# Substitutions in a nanobody directed at a toprim domain-containing protein

The surface covered by the binder consisted of one face of a helix, a short stretch of strand and the neighbouring loops, and it presented both charged and nonpolar side chains. It belonged to a toprim domain-containing protein from Lentilactobacillus hilgardii, and the sequence used may represent a single domain of that protein.

Target sequence: MLGEPINIYFFESPIDSLSYLSLNQSLKDSWLVSLEGGNIQKIGVFLENALRELKPKGKVLSSINICFDRDQAGEKFLDQTIRMYEGTKITFTDKRPKPIEGKTKTDWNDILKEEKNRKKNITL

Starting nanobody sequence: EVQLAESGGGLVEPGGSLRLSCAASGRISNILIVGWGRQAPGKQRELVATIYSGGTIDYVDSVKGRFTISRDNAKNTVYLQMNSLKPEDTAVYYCNAEQSPFNPGGDESWGQGTQVTVSS

Co-folded model of the target and the binder:
Amino acid sequence: MLGEPINIYFFESPIDSLSYLSLNQSLKDSWLVSLEGGNIQKIGVFLENALRELKPKGKVLSSINICFDRDQAGEKFLDQTIRMYEGTKITFTDKRPKPIEGKTKTDWNDILKEEKNRKKNITL
Amino acid sequence: EVQLAESGGGLVEPGGSLRLSCAASGRISNILIVGWGRQAPGKQRELVATIYSGGTIDYVDSVKGRFTISRDNAKNTVYLQMNSLKPEDTAVYYCNAEQSPFNPGGDESWGQGTQVTVSS
Repeated sequence: MLGEPINIYFFESPIDSLSYLSLNQSLKDSWLVSLEGGNIQKIGVFLENALRELKPKGKVLSSINICFDRDQAGEKFLDQTIRMYEGTKITFTDKRPKPIEGKTKTDWNDILKEEKNRKKNITL
Repeated sequence: EVQLAESGGGLVEPGGSLRLSCAASGRISNILIVGWGRQAPGKQRELVATIYSGGTIDYVDSVKGRFTISRDNAKNTVYLQMNSLKPEDTAVYYCNAEQSPFNPGGDESWGQGTQVTVSS
């Protein structure tokens, strides 16, 4: 957790959250939360905890970011999350990793590995 | 848009009980945070009990064990059961709803208030 939960990022696994942090080392005032295999019911718990921390300080959330894997399961989790909050003023930002050419699924750890390989090839 | 109407206030002796009700114009199951605040004469309004859409409940320490917040989604109503009332609980009690976690001071609604007086 990086300071106050002004921004919250939800991942399927801890390794993806660490990969995202490695790719975005300037992050501040953010909670990076792993749902451990798509337990989307925990999203509500962490949103409530973030609000309980921010409200006494007179602060609000800036963003709620969904960083699930770009695959069939991740798309299902995103759809279920949106449906869970239908009719509310809670909105989500899609921060799922972009597809990698030649791969049928992508997680944020794949993006980190791709970035490290690209940098190695450039130096050569 | 949510409109809130409180009822159930009145005059009660120390140690007595009251049950406050808050009728909402919107579905309370879609509201992020509902709760009760109070304002005693010459004091700032304070939240005393809060219930989140996921079911988490918070109380301020001065009312823990004496007050119980609940909601009935079918009746679109929030309740505050107040037991073991003390003179320091005397205040105007307001129902509160917050619909958005993102907008400072926006989408927050308060009712008109209901007077609770605890006196011998």

All structures and outcomes here were computed, and binding was never measured. Residues are numbered sequentially along each chain, without an antibody numbering scheme. Each mutant was made from the running best, initially the starting nanobody, and compared with it.

1. Gly54Asn, in the binder's second complementarity-determining region (CDR2), was predicted to weaken binding. Neither the starting nanobody nor the mutant could be placed reliably on the target, so no contact explained the result. Glycine permits backbone conformations that most residues disfavor, and asparagine adds a short polar side chain, but whether either property mattered was unclear.

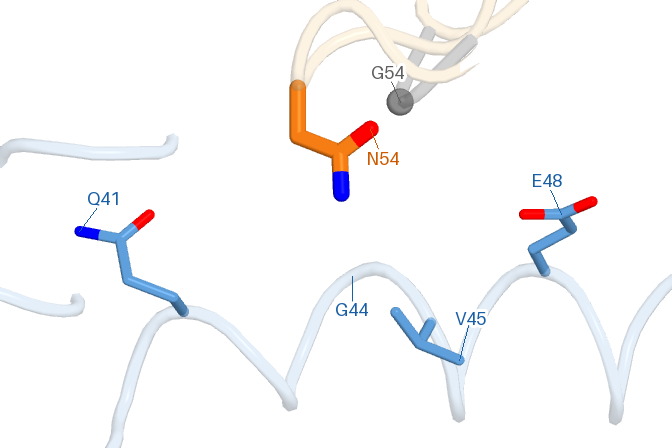
Gly54Asn is shown with the old side chain in gray, the new one in orange, and target residues Gln41, Gly44, Val45 and Glu48 in blue. These views use one predicted model apiece and draw its polar contacts as dashes; the description keeps to bonds found in a majority of the models.

2. Tyr52Thr, also in CDR2, was predicted to weaken binding as well. The substitution kept a hydroxyl group but exchanged a broad aromatic ring for a small, branched side chain. The binding mode remained uncertain, so a loss of packing surface was only a possible explanation.

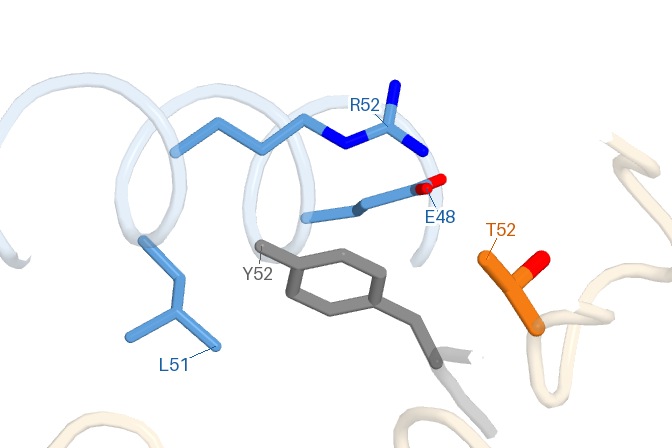
Tyr52Thr is shown with target residues Glu48, Leu51 and Arg52.

3. With Gly54Lys, predicted binding was essentially unchanged. A long, positively charged side chain at this CDR2 position did not settle the nanobody into a definite orientation, and the starting sequence remained the running best.

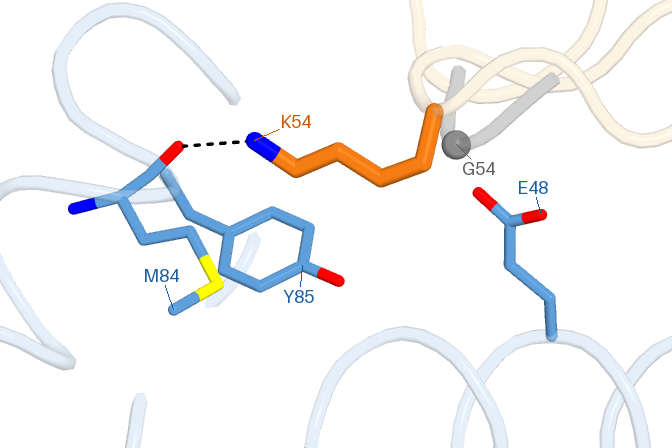
Gly54Lys is shown with target residues Glu48, Met84 and Tyr85.

4. Weaker binding was predicted for Tyr52Asp. Again there were no dependable contacts to compare. Both a small neutral residue and a small acidic one had now fared worse than tyrosine at this CDR2 position, which suggested that the ring was useful. The binder kept Tyr52.

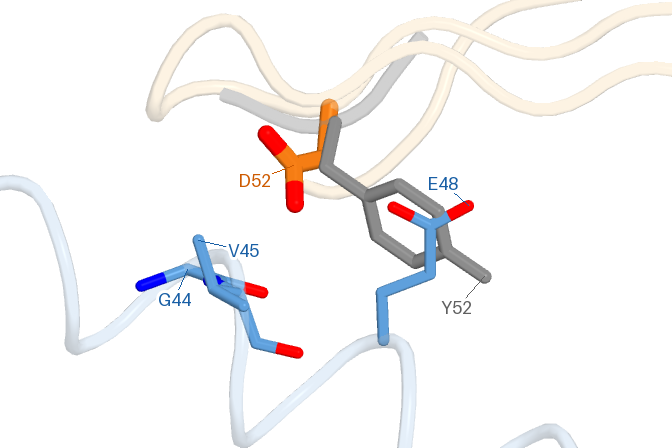
Tyr52Asp is shown with target residues Gly44, Val45 and Glu48, with the earlier binder superimposed on the mutant's pose.

5. Asp58Tyr was predicted to weaken binding. It replaced a compact, negatively charged side chain in CDR2 with a large neutral ring. Neither version had a well-defined position on the target, so the cause could not be traced at this stage, and the aspartate was retained.

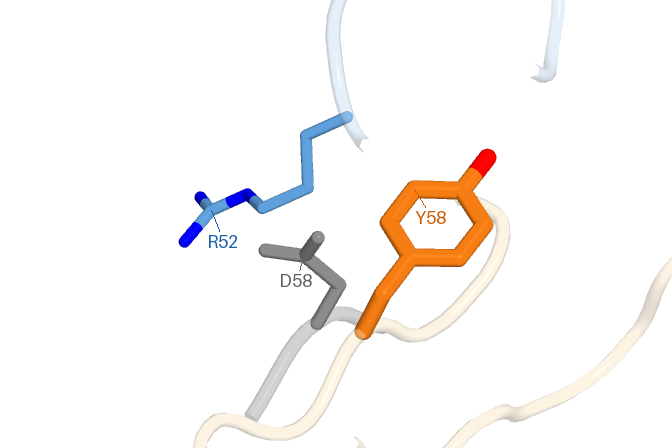
Asp58Tyr is shown with target residue Arg52.

6. Thr56Asn, in CDR2, was predicted to strengthen binding, and the mutant became the running best. Where the threonine version had lacked a reliable placement, this one adopted a defined position against the target helix. Binder Asn56 formed a hydrogen bond to target Glu48 and packed against both Glu48 and Arg52. An amide can donate and accept hydrogen bonds, which plausibly suited a site flanked by an acidic and a basic side chain. Asn56 was carried forward.

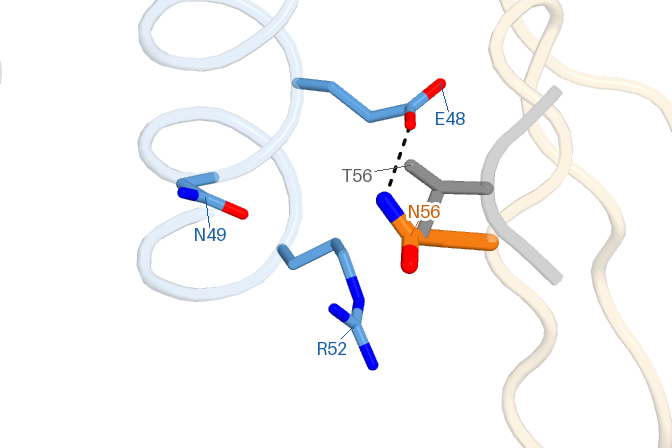
Thr56Asn is shown with target residues Glu48, Asn49 and Arg52.

7. Asp58Pro was predicted to weaken binding greatly. In the running best, binder Asp58 formed a salt bridge with target Arg52, whereas the mutant could no longer be positioned with confidence. Proline removes the charge and also restricts the backbone. Since tyrosine had been unfavorable here too, the carboxylate probably mattered, although distortion of CDR2 may have added to the loss.

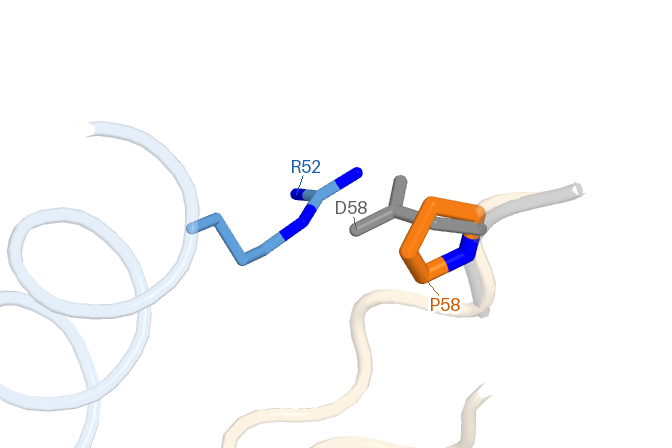
Asp58Pro is shown with target residue Arg52, with the mutant superimposed on the earlier design's pose.

8. Much weaker binding was also predicted for Ile57Asn. Binder Ile57 had only grazed target Arg52, yet its replacement left the binding mode unresolved. So slight a contact did not account for the effect. The isoleucine may instead have supported the local structure of CDR2, holding its neighbours Asn56 and Asp58 toward the target.

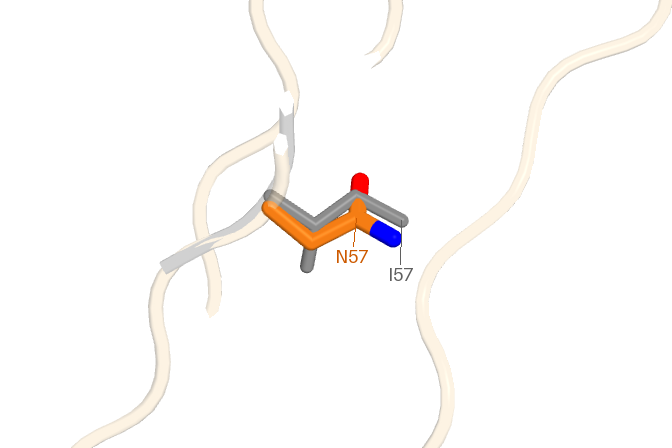
Ile57Asn is shown with no target residue near enough to be drawn.

9. Gly54Trp was predicted to weaken binding. The backbone of binder Gly54 had been hydrogen-bonded to target Glu48, and with tryptophan no dependable arrangement of the complex emerged. The large, rigid indole may have been difficult to accommodate where CDR2 approached the helix so closely.

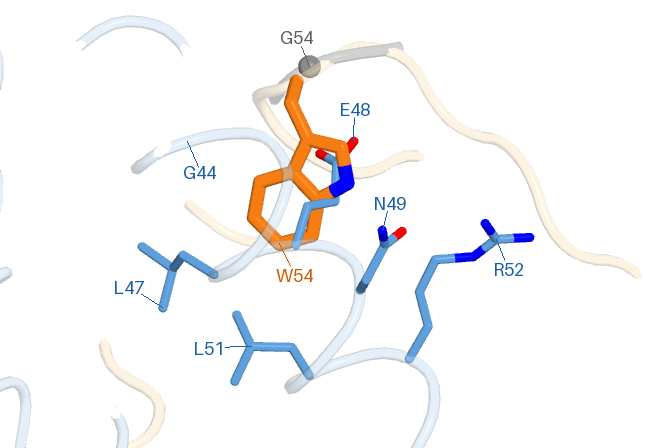
Gly54Trp is shown on the earlier design's pose, with target residues including Gly44, Leu47, Glu48 and Leu51.

10. Phe102Tyr, in CDR3, was predicted to weaken binding sharply. Binder Phe102 had nestled among target Leu61, Ser62, Ser63, Ile64, Ile90 and Thr91, where the strand met the loops. Tyrosine differs only by a hydroxyl group, yet the mutant lost its defined placement. A likely interpretation was that this site, lined partly by leucine and isoleucine, offered the hydroxyl too little room or no suitable partner. Burying a polar group is costly unless new hydrogen bonds replace those it made with water.

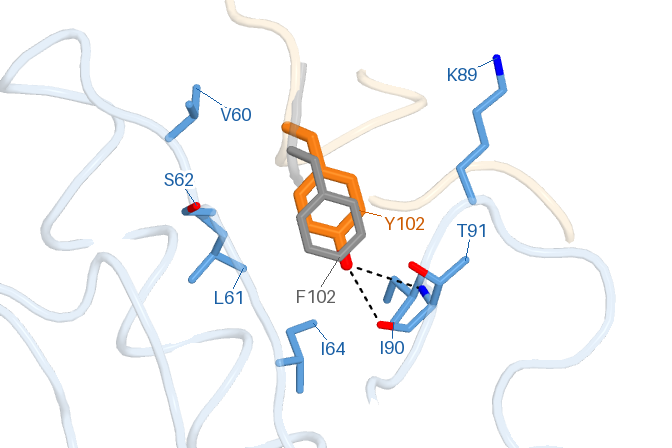
Phe102Tyr is shown with target residues including Leu61, Ser62, Ile64, Ile90 and Thr91.

11. For Leu32Phe, in CDR1, the prediction was a large weakening of binding. Binder Leu32 had rested against target Leu51, a nonpolar residue on the helix, but the mutant had no reliable orientation. Both side chains are hydrophobic, so the difference probably lay in size and shape: a flat ring cannot always occupy the space that fits a branched aliphatic group.

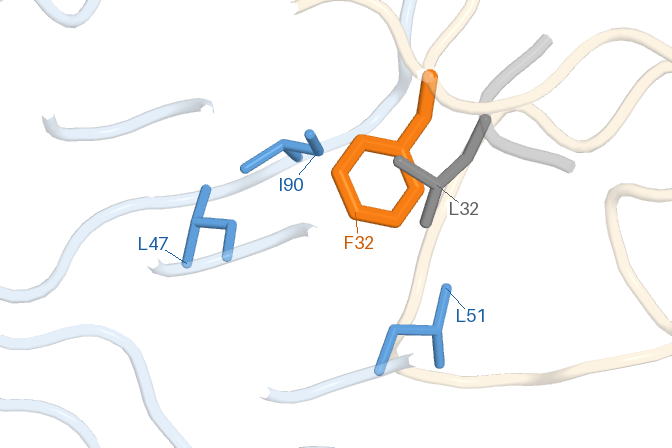
Leu32Phe is shown with target residues Leu47, Leu51 and Ile90.

12. Pro101Leu, in CDR3, was predicted to weaken binding severely. Binder Pro101 had packed against target Leu51, Leu61 and Ile90, and its backbone had formed a hydrogen bond with that of Leu61. Leucine preserved the nonpolar character, but the geometry of the complex became uncertain. The proline ring may have both fitted this patch and held the loop in a shape that aligned the backbone bond and the adjacent Phe102.

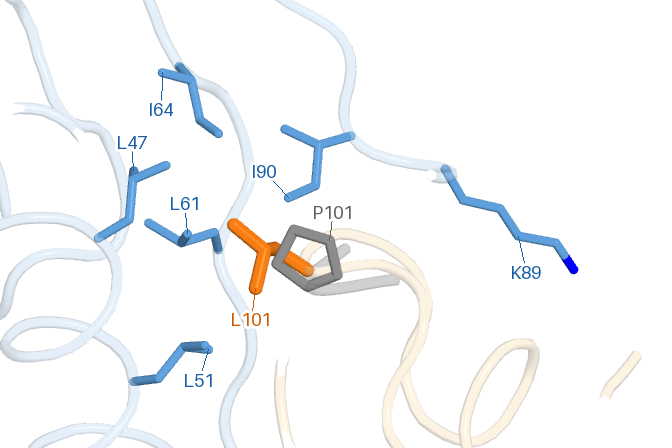
Pro101Leu is shown with target residues including Leu51, Leu61, Ile64 and Ile90.

13. Stronger binding was predicted for Gly54Arg. Binder Arg54 kept the backbone hydrogen bond to target Glu48 and added packing against Gly44, Val45 and Glu48. Elsewhere, binder Tyr52 gained a contact with target Leu51. The long, flexible side chain could apparently lie along the helix, where target Gly44 left space. Its positive charge may have suited the nearby glutamate, although no salt bridge was seen. This mutant, carrying Arg54 and Asn56, became the running best.

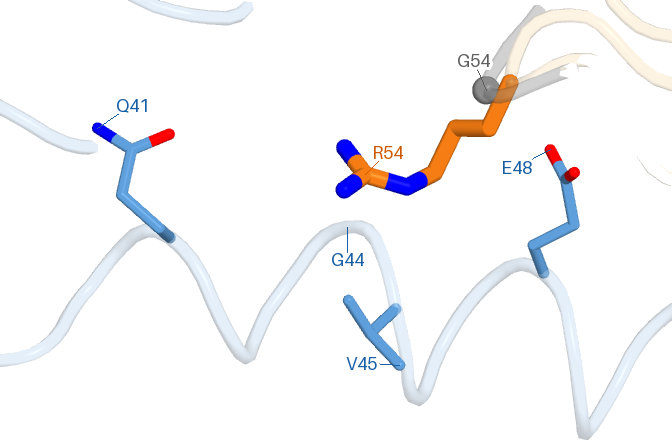
Gly54Arg is shown with target residues Gln41, Gly44, Val45 and Glu48.

14. Arg54Lys was predicted to weaken binding. Lysine retained the backbone hydrogen bond to target Glu48 and the packing against Gly44 and Glu48, but it lost the contact with Val45. Together with the neutral result of Gly54Lys in the starting nanobody, this suggested that positive charge alone was insufficient. The longer reach and broad guanidinium group of arginine probably made the difference.

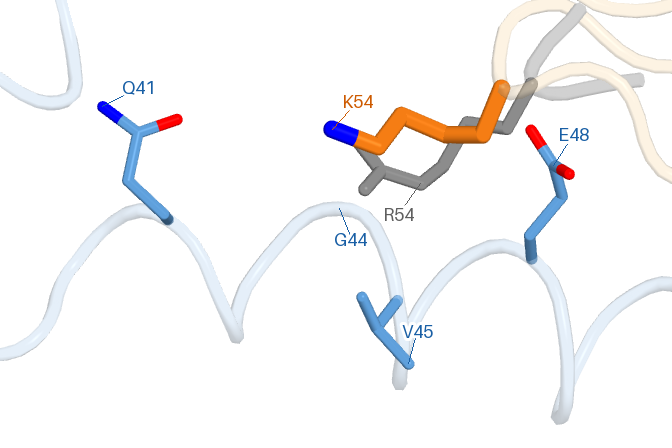
Arg54Lys is shown with target residues Gln41, Gly44, Val45 and Glu48.

15. Arg54Tyr, too, was predicted to weaken binding. Tyrosine preserved the backbone bond and the packing against target Gly44 and Glu48, and it formed a new hydrogen bond to target Tyr85. However, the contact with target Val45 disappeared, as did that between binder Tyr52 and target Leu51. The added bond apparently did not repay the lost packing, and Arg54 was retained.

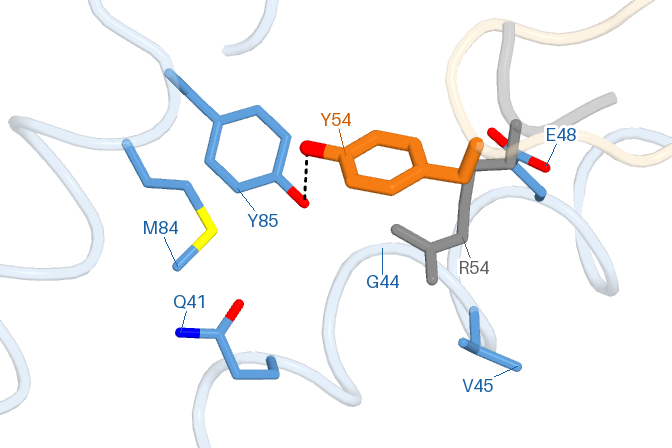
Arg54Tyr is shown with target residues including Gly44, Val45, Glu48 and Tyr85.

16. Glu108Asp, in CDR3, was predicted to strengthen binding, and the mutant became the running best. Binder Glu108 had formed a salt bridge with target Lys55, whereas the shorter aspartate made no persistent contact with the target. Binder Pro101 also ceased to pack against target Leu51. These losses did not explain the gain. Binder Glu98 paired with Lys55 in the resulting complex, so the bridge from position 108 may have been dispensable.

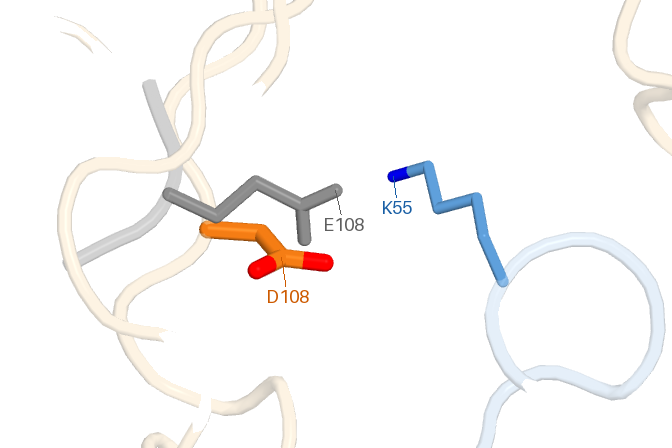
Glu108Asp is shown with target residue Lys55.

The best design overall combined Gly54Arg, Thr56Asn and Glu108Asp. It was predicted to bind far more strongly than the starting nanobody, and its interface was modelled with moderate confidence.

Final nanobody sequence: EVQLAESGGGLVEPGGSLRLSCAASGRISNILIVGWGRQAPGKQRELVATIYSRGNIDYVDSVKGRFTISRDNAKNTVYLQMNSLKPEDTAVYYCNAEQSPFNPGGDDSWGQGTQVTVSS

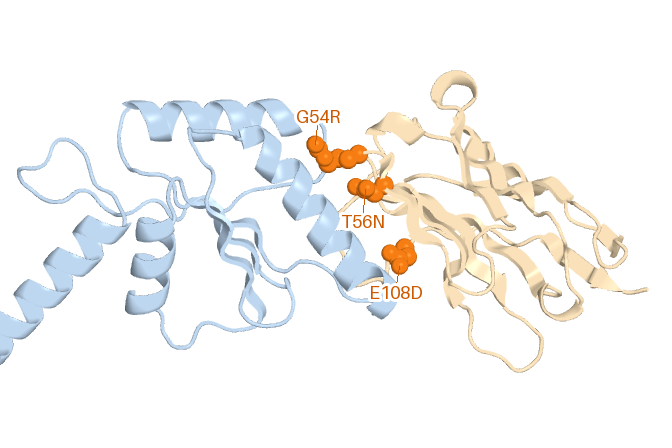
The whole final complex is shown with the target in pale blue, the binder in pale orange, and the side chains that differ from the start as orange spheres.

Along the target helix, the predictions favored a CDR2 that combined polar bonds with close packing. Binder position 54 was best served by arginine, which reached target Val45, and position 56 by asparagine, which in the final model hydrogen-bonded to both target Glu48 and Arg52. Binder Ser53 also bonded to Glu48, the acidic Asp58 paired with Arg52, and the aromatic Tyr52 lay across Glu48, Leu51 and Arg52. Farther along, target Lys55 received a salt bridge from binder Glu98, a hydrogen bond from Asn96, and packing from Ile33 and framework Leu47. Those residues, like Ser53, were not tested by substitution.

At the nonpolar patch formed by target Leu51, Leu61, Ile64 and Ile90, the predictions favored closely fitting hydrophobic residues on the binder: leucine at 32, proline at 101 and phenylalanine at 102. They also favored isoleucine at 57 and aspartate at 108, for reasons that direct contacts did not reveal. The changes to avoid, on this evidence, were small polar residues at 52, alternatives to arginine at 54, a polar residue at 57, loss of the acid at 58, and even modest changes of shape or polarity against the nonpolar patch.